The target is a Halobacterial output domain-containing protein from Halolamina.

Target sequence: MDTYTLVVRETSTHEGVDVDVIGEDGLIETTTQLTYSDYNVAPERDDDRPDRIEEEFTVDASSIDLQLERDGRTFAFQAIADGEVAARIEVADSDWDLRD

Starting binder sequence: GPLLRIIPFRKGRAELRFVFFRDRGRVFAVIKAKGVPAPDIDEIREALYAAGGALRLEPRPSEPLTEEDIESARRLVRDVLRRVFGR

Predicted complex (target, then binder):
């Protein structure tokens, strides 16, 4: 059993988000990134940034992966532990002022 | 030229892979990392962004990398890893 944190933060370029799974020892377990334009959205304000969003989870798993889902106007970032969802962060476009 | 260029790196517990590709006239990178302290991955990403890099979730090449692209990618990774890991 180990505790991890799923973290979602906007990139410094404001063009997308960085998504990390971090162990309690402070080491990256897995990481990925997305770009808003791949989903045909863009931030409305130049200096608007989403808050750092975190979710802790505890699992006994041999592998941890990240999965992105785009459903309607929502991004879902999921930590997948041995094929099962262990943590999920959802961000609606309106929460981050993203427009078509 | 190749569609992808993968530059692996390992030091101790740290494992990284940089995957470069060209899509619609721009070069992008995917970073996969494990065992890297979180502040170090932040520094790596910031260095890539400062160099004008764009990051992606997965490789999505639409055209081959040029020799110039590959050399630029090698220099960028070398410089970033030297700064972060002292290599």
């Amino acid at each position: 059993m180990d505790t991890y944190t799923l973290v979602v933060r906007e990139t410094s370029t404001h063009e997308g988000v960085d998504v990390d799974v971090i162990g309690e020892d402070g080491l990256i377990e897995t990481t990925t990134q997305l770009t808003y334009s791949d989903y045909n959205v863009a931030p409305e304000r130049d200096d608007d940034r989403p808050d750092r969003i975190e979710e802790e989870f505890t699992v006994d798993a041999s592998s941890i992966d990240l999965q992105l889902e785009r459903d309607g106007r929502t991004f879902a970032f999921q930590a997948i532990a041995d094929g099962e969802v262990a943590a999920r962060i959802e961000v609606a476009d309106s929460d981050w002022d993203l427009r078509d | 030229g190749p569609l992808l260029r993968i530059i692996p790196f390992r030091k101790g517990r740290a494992e990284l892979r940089f995957v470069f590709f060209r899509d619609r006239g721009r070069v992008f990178a995917v970073i996969k990392a494990k065992g890297v302290p979180a502040p170090d991955i932040d520094e790596i990403r910031e260095a890539l962004y400062a160099a004008g890099g764009a990051l992606r979730l997965e490789p999505r090449p639409s055209e081959p990398l040029t020799e110039e692209d590959i050399e630029s990618a090698r220099r960028l990774v070398r410089d970033v890893l030297r700064r972060v890991f002292g290599r």

All structures and outcomes are computed rather than measured, with each effect judged by comparing predicted interfaces.

Step 1. Would the binder bind better or worse after E46V than the parent sequence, meaning the best design so far?

Result: Much worse, according to the prediction. Glu46, in the binder's first helix, hydrogen bonds to Ser12 in a target loop. Valine has no polar group on its side chain and finds no lasting contact. The lost bond probably matters, and valine's poor fit to helices may add to the cost.

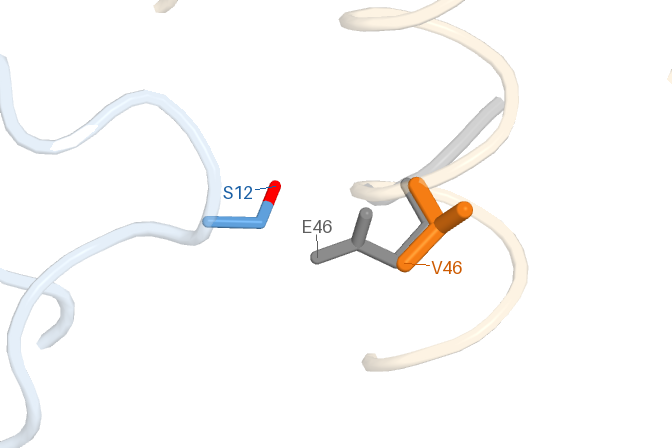
E46V beside target Ser12, with the old side chain in gray, the new one in orange and the target in blue. These views use one predicted model apiece and draw its polar contacts as dashes; the text follows the consensus of the predictions, so the two can differ.

Step 2. How would you characterise the impact of Y49N on the bound state?

Result: The modelled bound state is destabilised. Tyr49, further along the same binder helix, rests against target Thr11 and Thr13 and hydrogen bonds to Asp18. Asparagine gives these up and only grazes target Gln33. It can form hydrogen bonds, but seems too short to stand in for the ring and its hydroxyl.

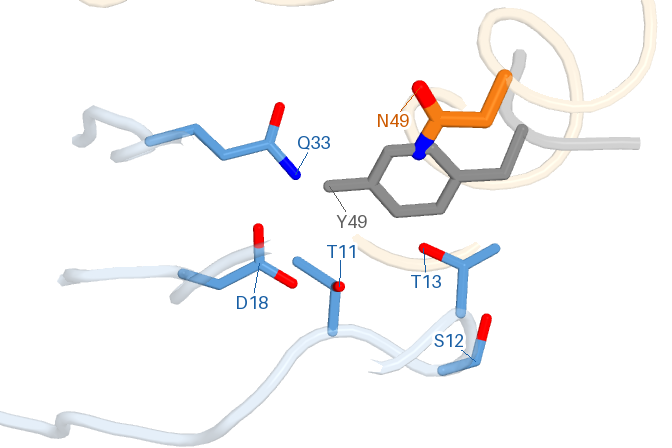
Y49N with target Thr11, Ser12, Thr13, Asp18 and Gln33.

Step 3. Assume R5L is introduced. Is binding to the target predicted to drop?

Result: No, it is predicted to rise sharply, and R5L joins the parent sequence. Position 5, in the binder's first strand, has no steady contact with the target as either arginine or leucine. Elsewhere, binder Arg26 gains a salt bridge to target Glu15, while binder Arg13 loses its bridge to target Asp25 and binder Leu57 leaves target Thr32. These exchanges do not clearly explain the gain. Leucine may act indirectly, by suiting the binder's own fold.

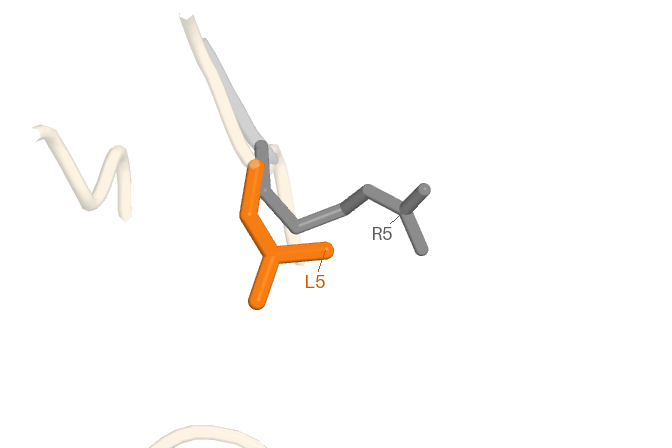
R5L, with no target residue near enough to be drawn.

Step 4. Does R56L weaken the interaction between the binder and the target?

Result: Yes, it greatly weakens the predicted interaction. Arg56, in a binder loop, lies against Asp38 of a target helix and forms a salt bridge with it. Leucine merely brushes target Gln33, Thr35 and Asp38. Binder Leu57 regains its packing against target Thr32, but that appears to be a poor exchange for the charge pair.

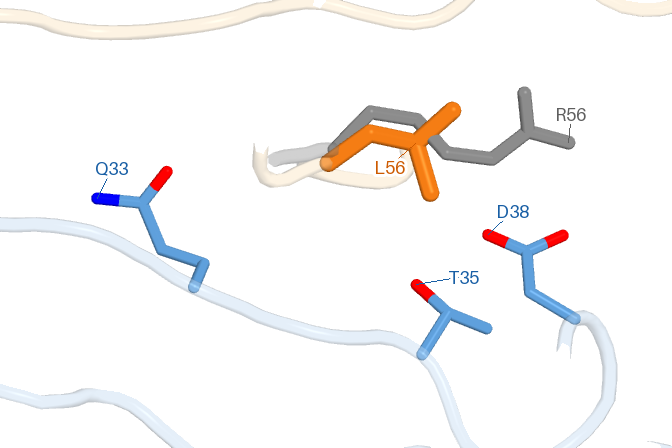
R56L with target Gln33, Thr35 and Asp38.

Step 5. Can the R45K variant out-bind the parent sequence?

Result: No, it is predicted to fall short. Arg45, in the binder's first helix, packs against target Asp18 and forms salt bridges with Asp18 and Asp20. Lysine keeps these contacts, adding packing against target Gln33 and a hydrogen bond to Thr31, so the contacts alone do not explain the decline. Arginine's broad, flat guanidinium group may span the aspartates better than lysine's compact amine.

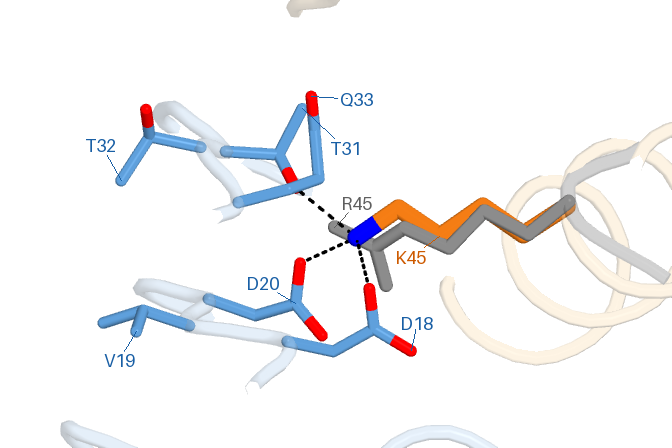
R45K among target residues including Asp18, Asp20, Thr31 and Gln33.

Step 6. Does I41T improve binding, or is it a liability?

Result: It is predicted to be a serious liability. Ile41, in the binder's first helix, sits against Ile28 of a target strand. Threonine still meets Ile28, and binder Leu57 picks up target Thr32. The likely problem is the quality of the contact, since a smaller, partly polar side chain offers less hydrophobic surface to the target's isoleucine.

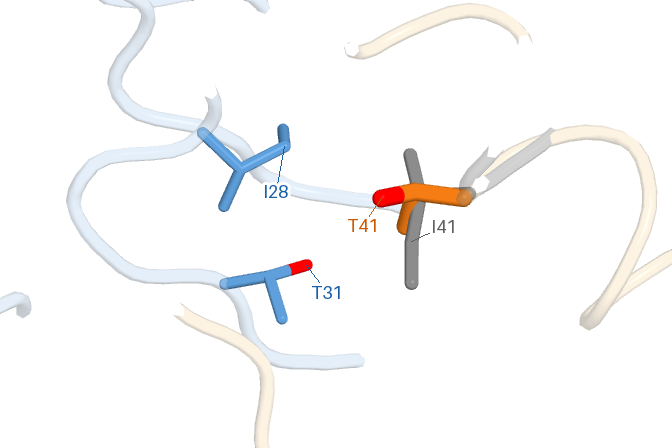
I41T with target Ile28 and Thr31.

Step 7. Would the binder bind better or worse after K32T?

Result: Far worse, as modelled. Lys32, in the binder's third strand, only skims target Thr31 and Thr32, and its replacement skims just Thr31. Binder Arg26 loses its salt bridge to target Glu15, while binder Ala38 and Leu57 gain packing against target Ile28 and Thr32, respectively. The faint contacts at the replaced position do not account for so large an effect.

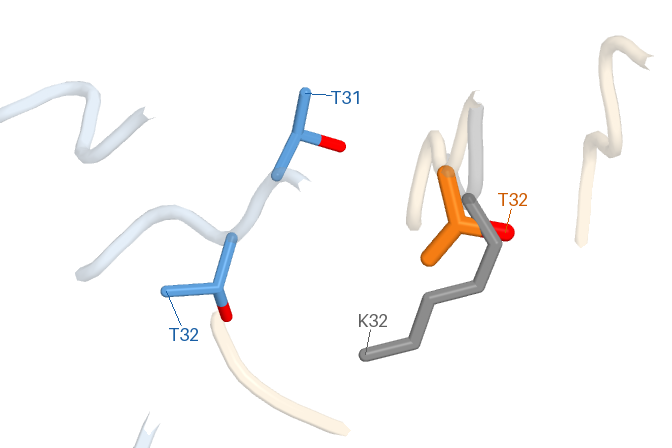
The binder replacement K32T with target Thr31 and Thr32.

Step 8. What is the impact of R45N on the bound state?

Result: The computed bound state is strongly destabilised. The prediction gives no reliable arrangement for this variant, so the new contacts cannot be described. Asparagine is short and neutral, and presumably cannot replace the salt bridges from binder Arg45 to target Asp18 and Asp20.

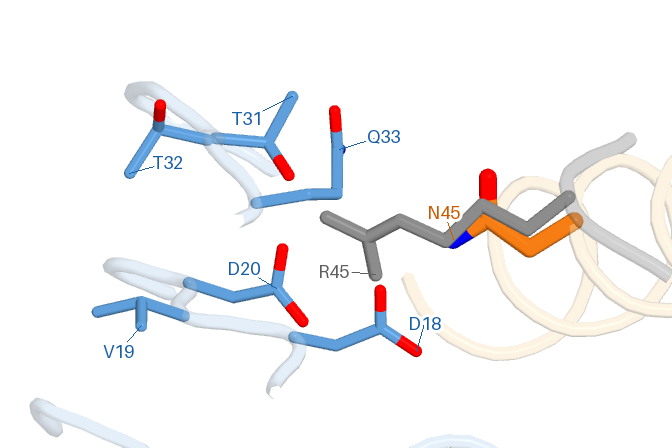
R45N with target residues including Asp18, Asp20, Thr31 and Gln33.

Step 9. Suppose P37H is introduced. Is binding expected to drop?

Result: Yes, it is expected to drop steeply. Pro37, in the loop leading into the binder's first helix, rests on target Leu27. Histidine holds no steady contact, the binder shifts on the target, and neighbouring binder Ala38 loses its packing against target Ile22. Proline's rigid, nonpolar ring may both suit the leucine and hold this turn in place.

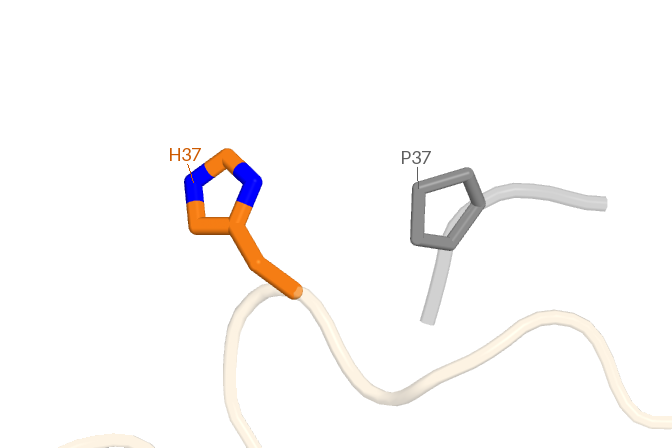
P37H, with the old binder laid onto the new pose and no target residue close enough to be drawn.

Step 10. Does K32S weaken the interaction with the target?

Result: Yes, the modelled interaction is much weaker. Binder Lys32 lightly touches target Thr31 and Thr32, and serine keeps only the marginal contact with Thr31. Binder Ala38 and Leu57 gain the same packing as with K32T, but the Arg26 salt bridge survives, so its loss cannot explain both outcomes. Lysine may offer longer-range attraction to this acidic target, or support the binder's fold.

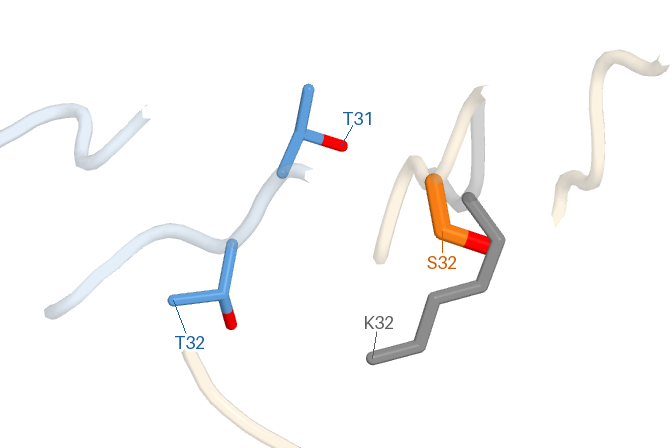
The binder replacement K32S with target Thr31 and Thr32.

Step 11. Can the I41L variant out-bind the parent sequence?

Result: Yes, in the prediction it can, and I41L is carried forward alongside R5L. Where binder Ile41 packs against target Ile28, leucine reaches Thr31 as well. Binder Ala38 also settles against target Ile28, and binder Arg13 recovers its salt bridge to target Asp25. Taken with I41T, this suggests that the site needs a sizeable hydrophobic side chain, and that leucine's branching fits it better.

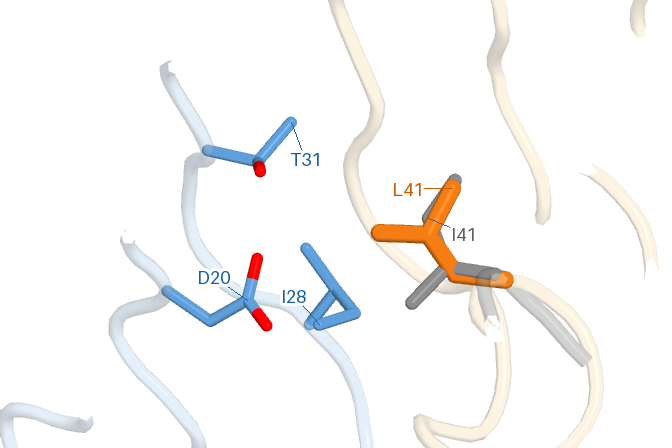
I41L with target Asp20, Ile28 and Thr31.

Step 12. Is A38W an improvement or a liability for binding?

Result: It is a predicted liability. Ala38, at the start of the binder's first helix, nestles against target Ile22 and Ile28 and shares a backbone hydrogen bond with Gly26. Tryptophan keeps all of this, adding packing against target Arg9 and Arg52 and a hydrogen bond to Asp20. The added contacts do not explain the decline, though the bulky ring may crowd charged groups or cut them off from water.

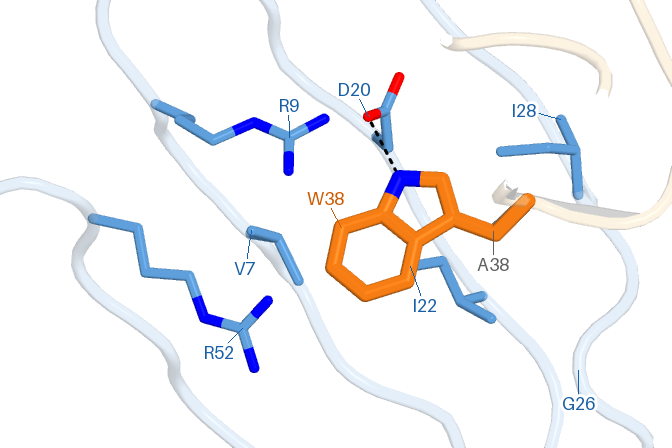
A38W among target residues including Arg9, Asp20, Ile22, Gly26, Ile28 and Arg52.

Step 13. Would binding be better or worse after R45H?

Result: It is predicted to be much worse. In the current parent sequence, binder Arg45 packs against target Asp18, forms salt bridges with Asp18 and Asp20, and hydrogen bonds to Thr31, despite the like charge of target Arg9 nearby. Histidine makes only a hydrogen bond to Asp18. Binder Leu57 also loses its backbone hydrogen bond to target Gln33 while gaining packing against Thr32. Histidine, shorter and mostly uncharged, seems poorly matched to this acidic patch.

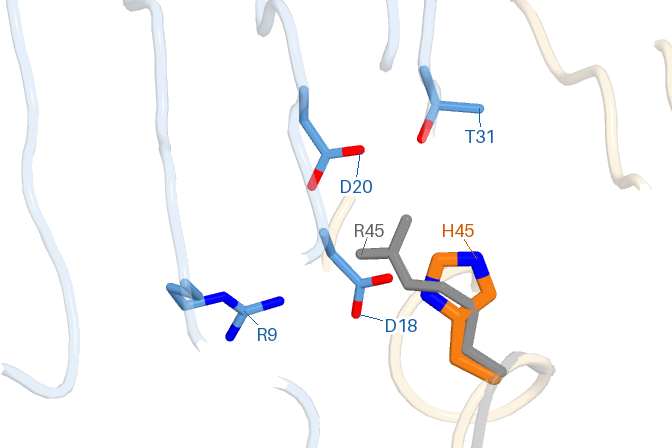
R45H with target Arg9, Asp18, Asp20 and Thr31.

Step 14. How does E46R affect the bound state?

Result: The predicted bound state is destabilised. The hydrogen bond from binder Glu46 to target Ser12 disappears, and arginine finds no stable partner on the target. Since valine also loses this bond, glutamate's carboxylate looks like the useful feature, and being long, polar and comfortable in a helix is apparently not enough.

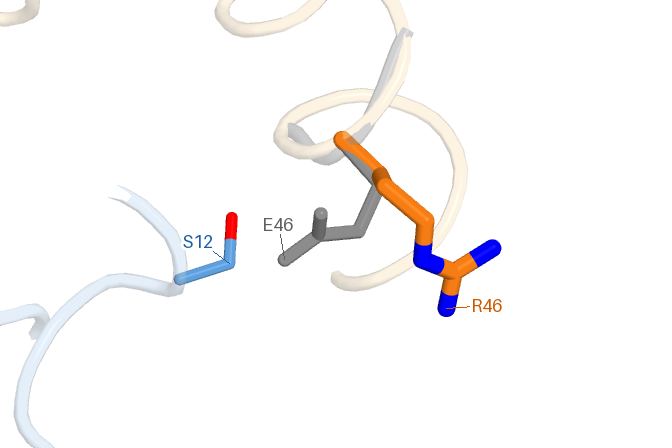
E46R with target Ser12.

Step 15. Assume Y49S is introduced. Is binding predicted to drop?

Result: Yes, a large drop is predicted. Serine retains none of binder Tyr49's contacts with target Thr11, Thr13 and Asp18. Binder Arg26 also loses its salt bridge to target Glu15, and binder Arg56 its backbone hydrogen bond to target Gln33, although binder Leu57 gains packing against target Thr32. A hydroxyl seems of little use here without the ring that provides reach and packing surface.

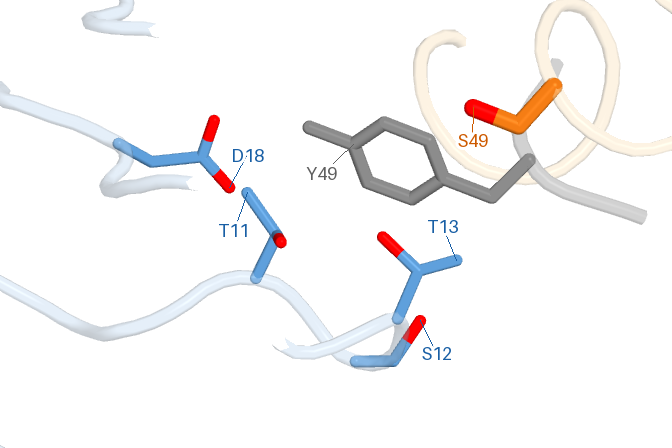
Y49S with target Thr11, Ser12, Thr13 and Asp18.

Step 16. Does R45Y weaken the binder's interaction with the target?

Result: Yes, the computed interaction weakens greatly. Like binder Arg45, tyrosine lies against target Asp18 and hydrogen bonds to Thr31. It adds a hydrogen bond to target Gln33, but the salt bridges to Asp18 and Asp20 are gone. Binder Ala38 also leaves target Ile28, and binder Arg56 loses its backbone bond to target Gln33. As with asparagine and histidine, the missing positive charge is a likely cause.

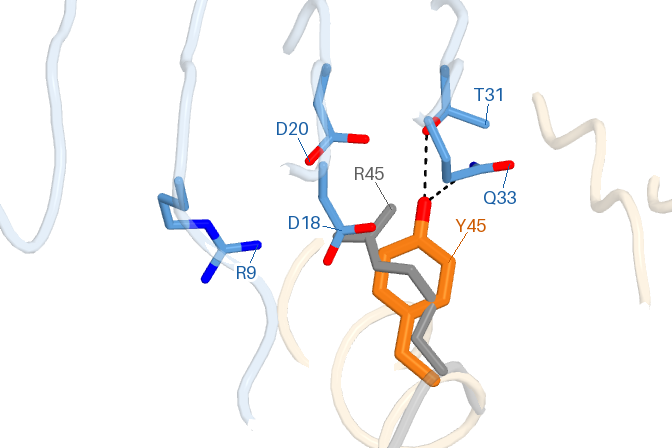
R45Y with target Arg9, Asp18, Asp20, Thr31 and Gln33.

Step 17. Can the G53I variant out-bind the parent sequence?

Result: Yes, it is predicted to, and G53I enters the parent sequence. Position 53 lies in a binder loop, where neither glycine nor isoleucine makes a lasting contact with the target, so contacts do not explain the gain. Isoleucine may stiffen the loop that presents binder Leu55, Arg56 and Leu57.

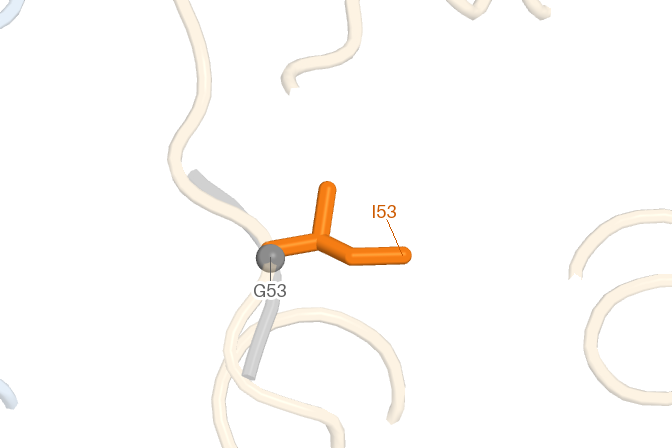
G53I, with no target residue near enough to be drawn.

The best design overall carries R5L, I41L and G53I. Its interface is modelled with confidence, and it is predicted to bind far better than the starting binder.

Final binder sequence: GPLLLIIPFRKGRAELRFVFFRDRGRVFAVIKAKGVPAPDLDEIREALYAAGIALRLEPRPSEPLTEEDIESARRLVRDVLRRVFGR

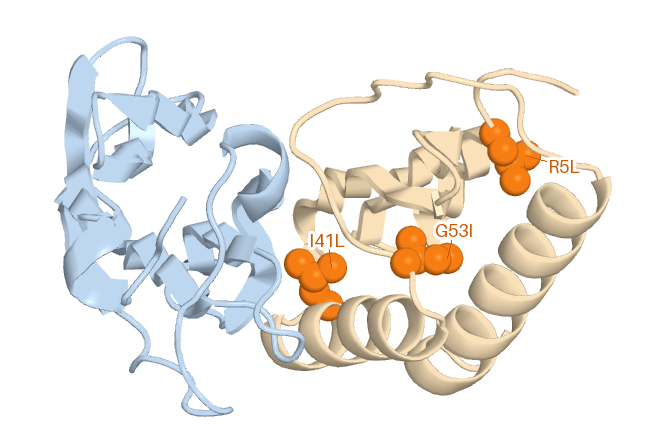
The whole final complex, with the target in pale blue, the binder in pale orange and the side chains that differ from the start as orange spheres.

Against this target, the predictions favor a binder that joins backbone pairing to compact hydrophobic packing. Binder Gly35 and Val36 hydrogen bond to the backbone of target Ile28, and binder Ala38 to that of target Gly26. Around them, binder Pro37, Ala38 and Leu41 cover the target patch formed by Ile22, Leu27 and Ile28. Histidine at 37, bulky tryptophan at 38 and polar threonine at 41 are all disfavored.

On the polar surface, the predictions favor arginine at binder position 45 for target Asp18 and Asp20, where even lysine falls short and the neutral replacements cost much more. They also favor binder Glu46 for target Ser12, binder Tyr49 for target Thr11, Thr13 and Asp18, and binder Arg56 for target Asp38. Replacements that remove these charges or shorten the tyrosine are best avoided.

Where the binder has little or no direct contact, the predictions prefer Leu5, Lys32 and Ile53, so such positions cannot be assumed free to change. Nor do extra contacts guarantee better predicted binding, as R45K and A38W show.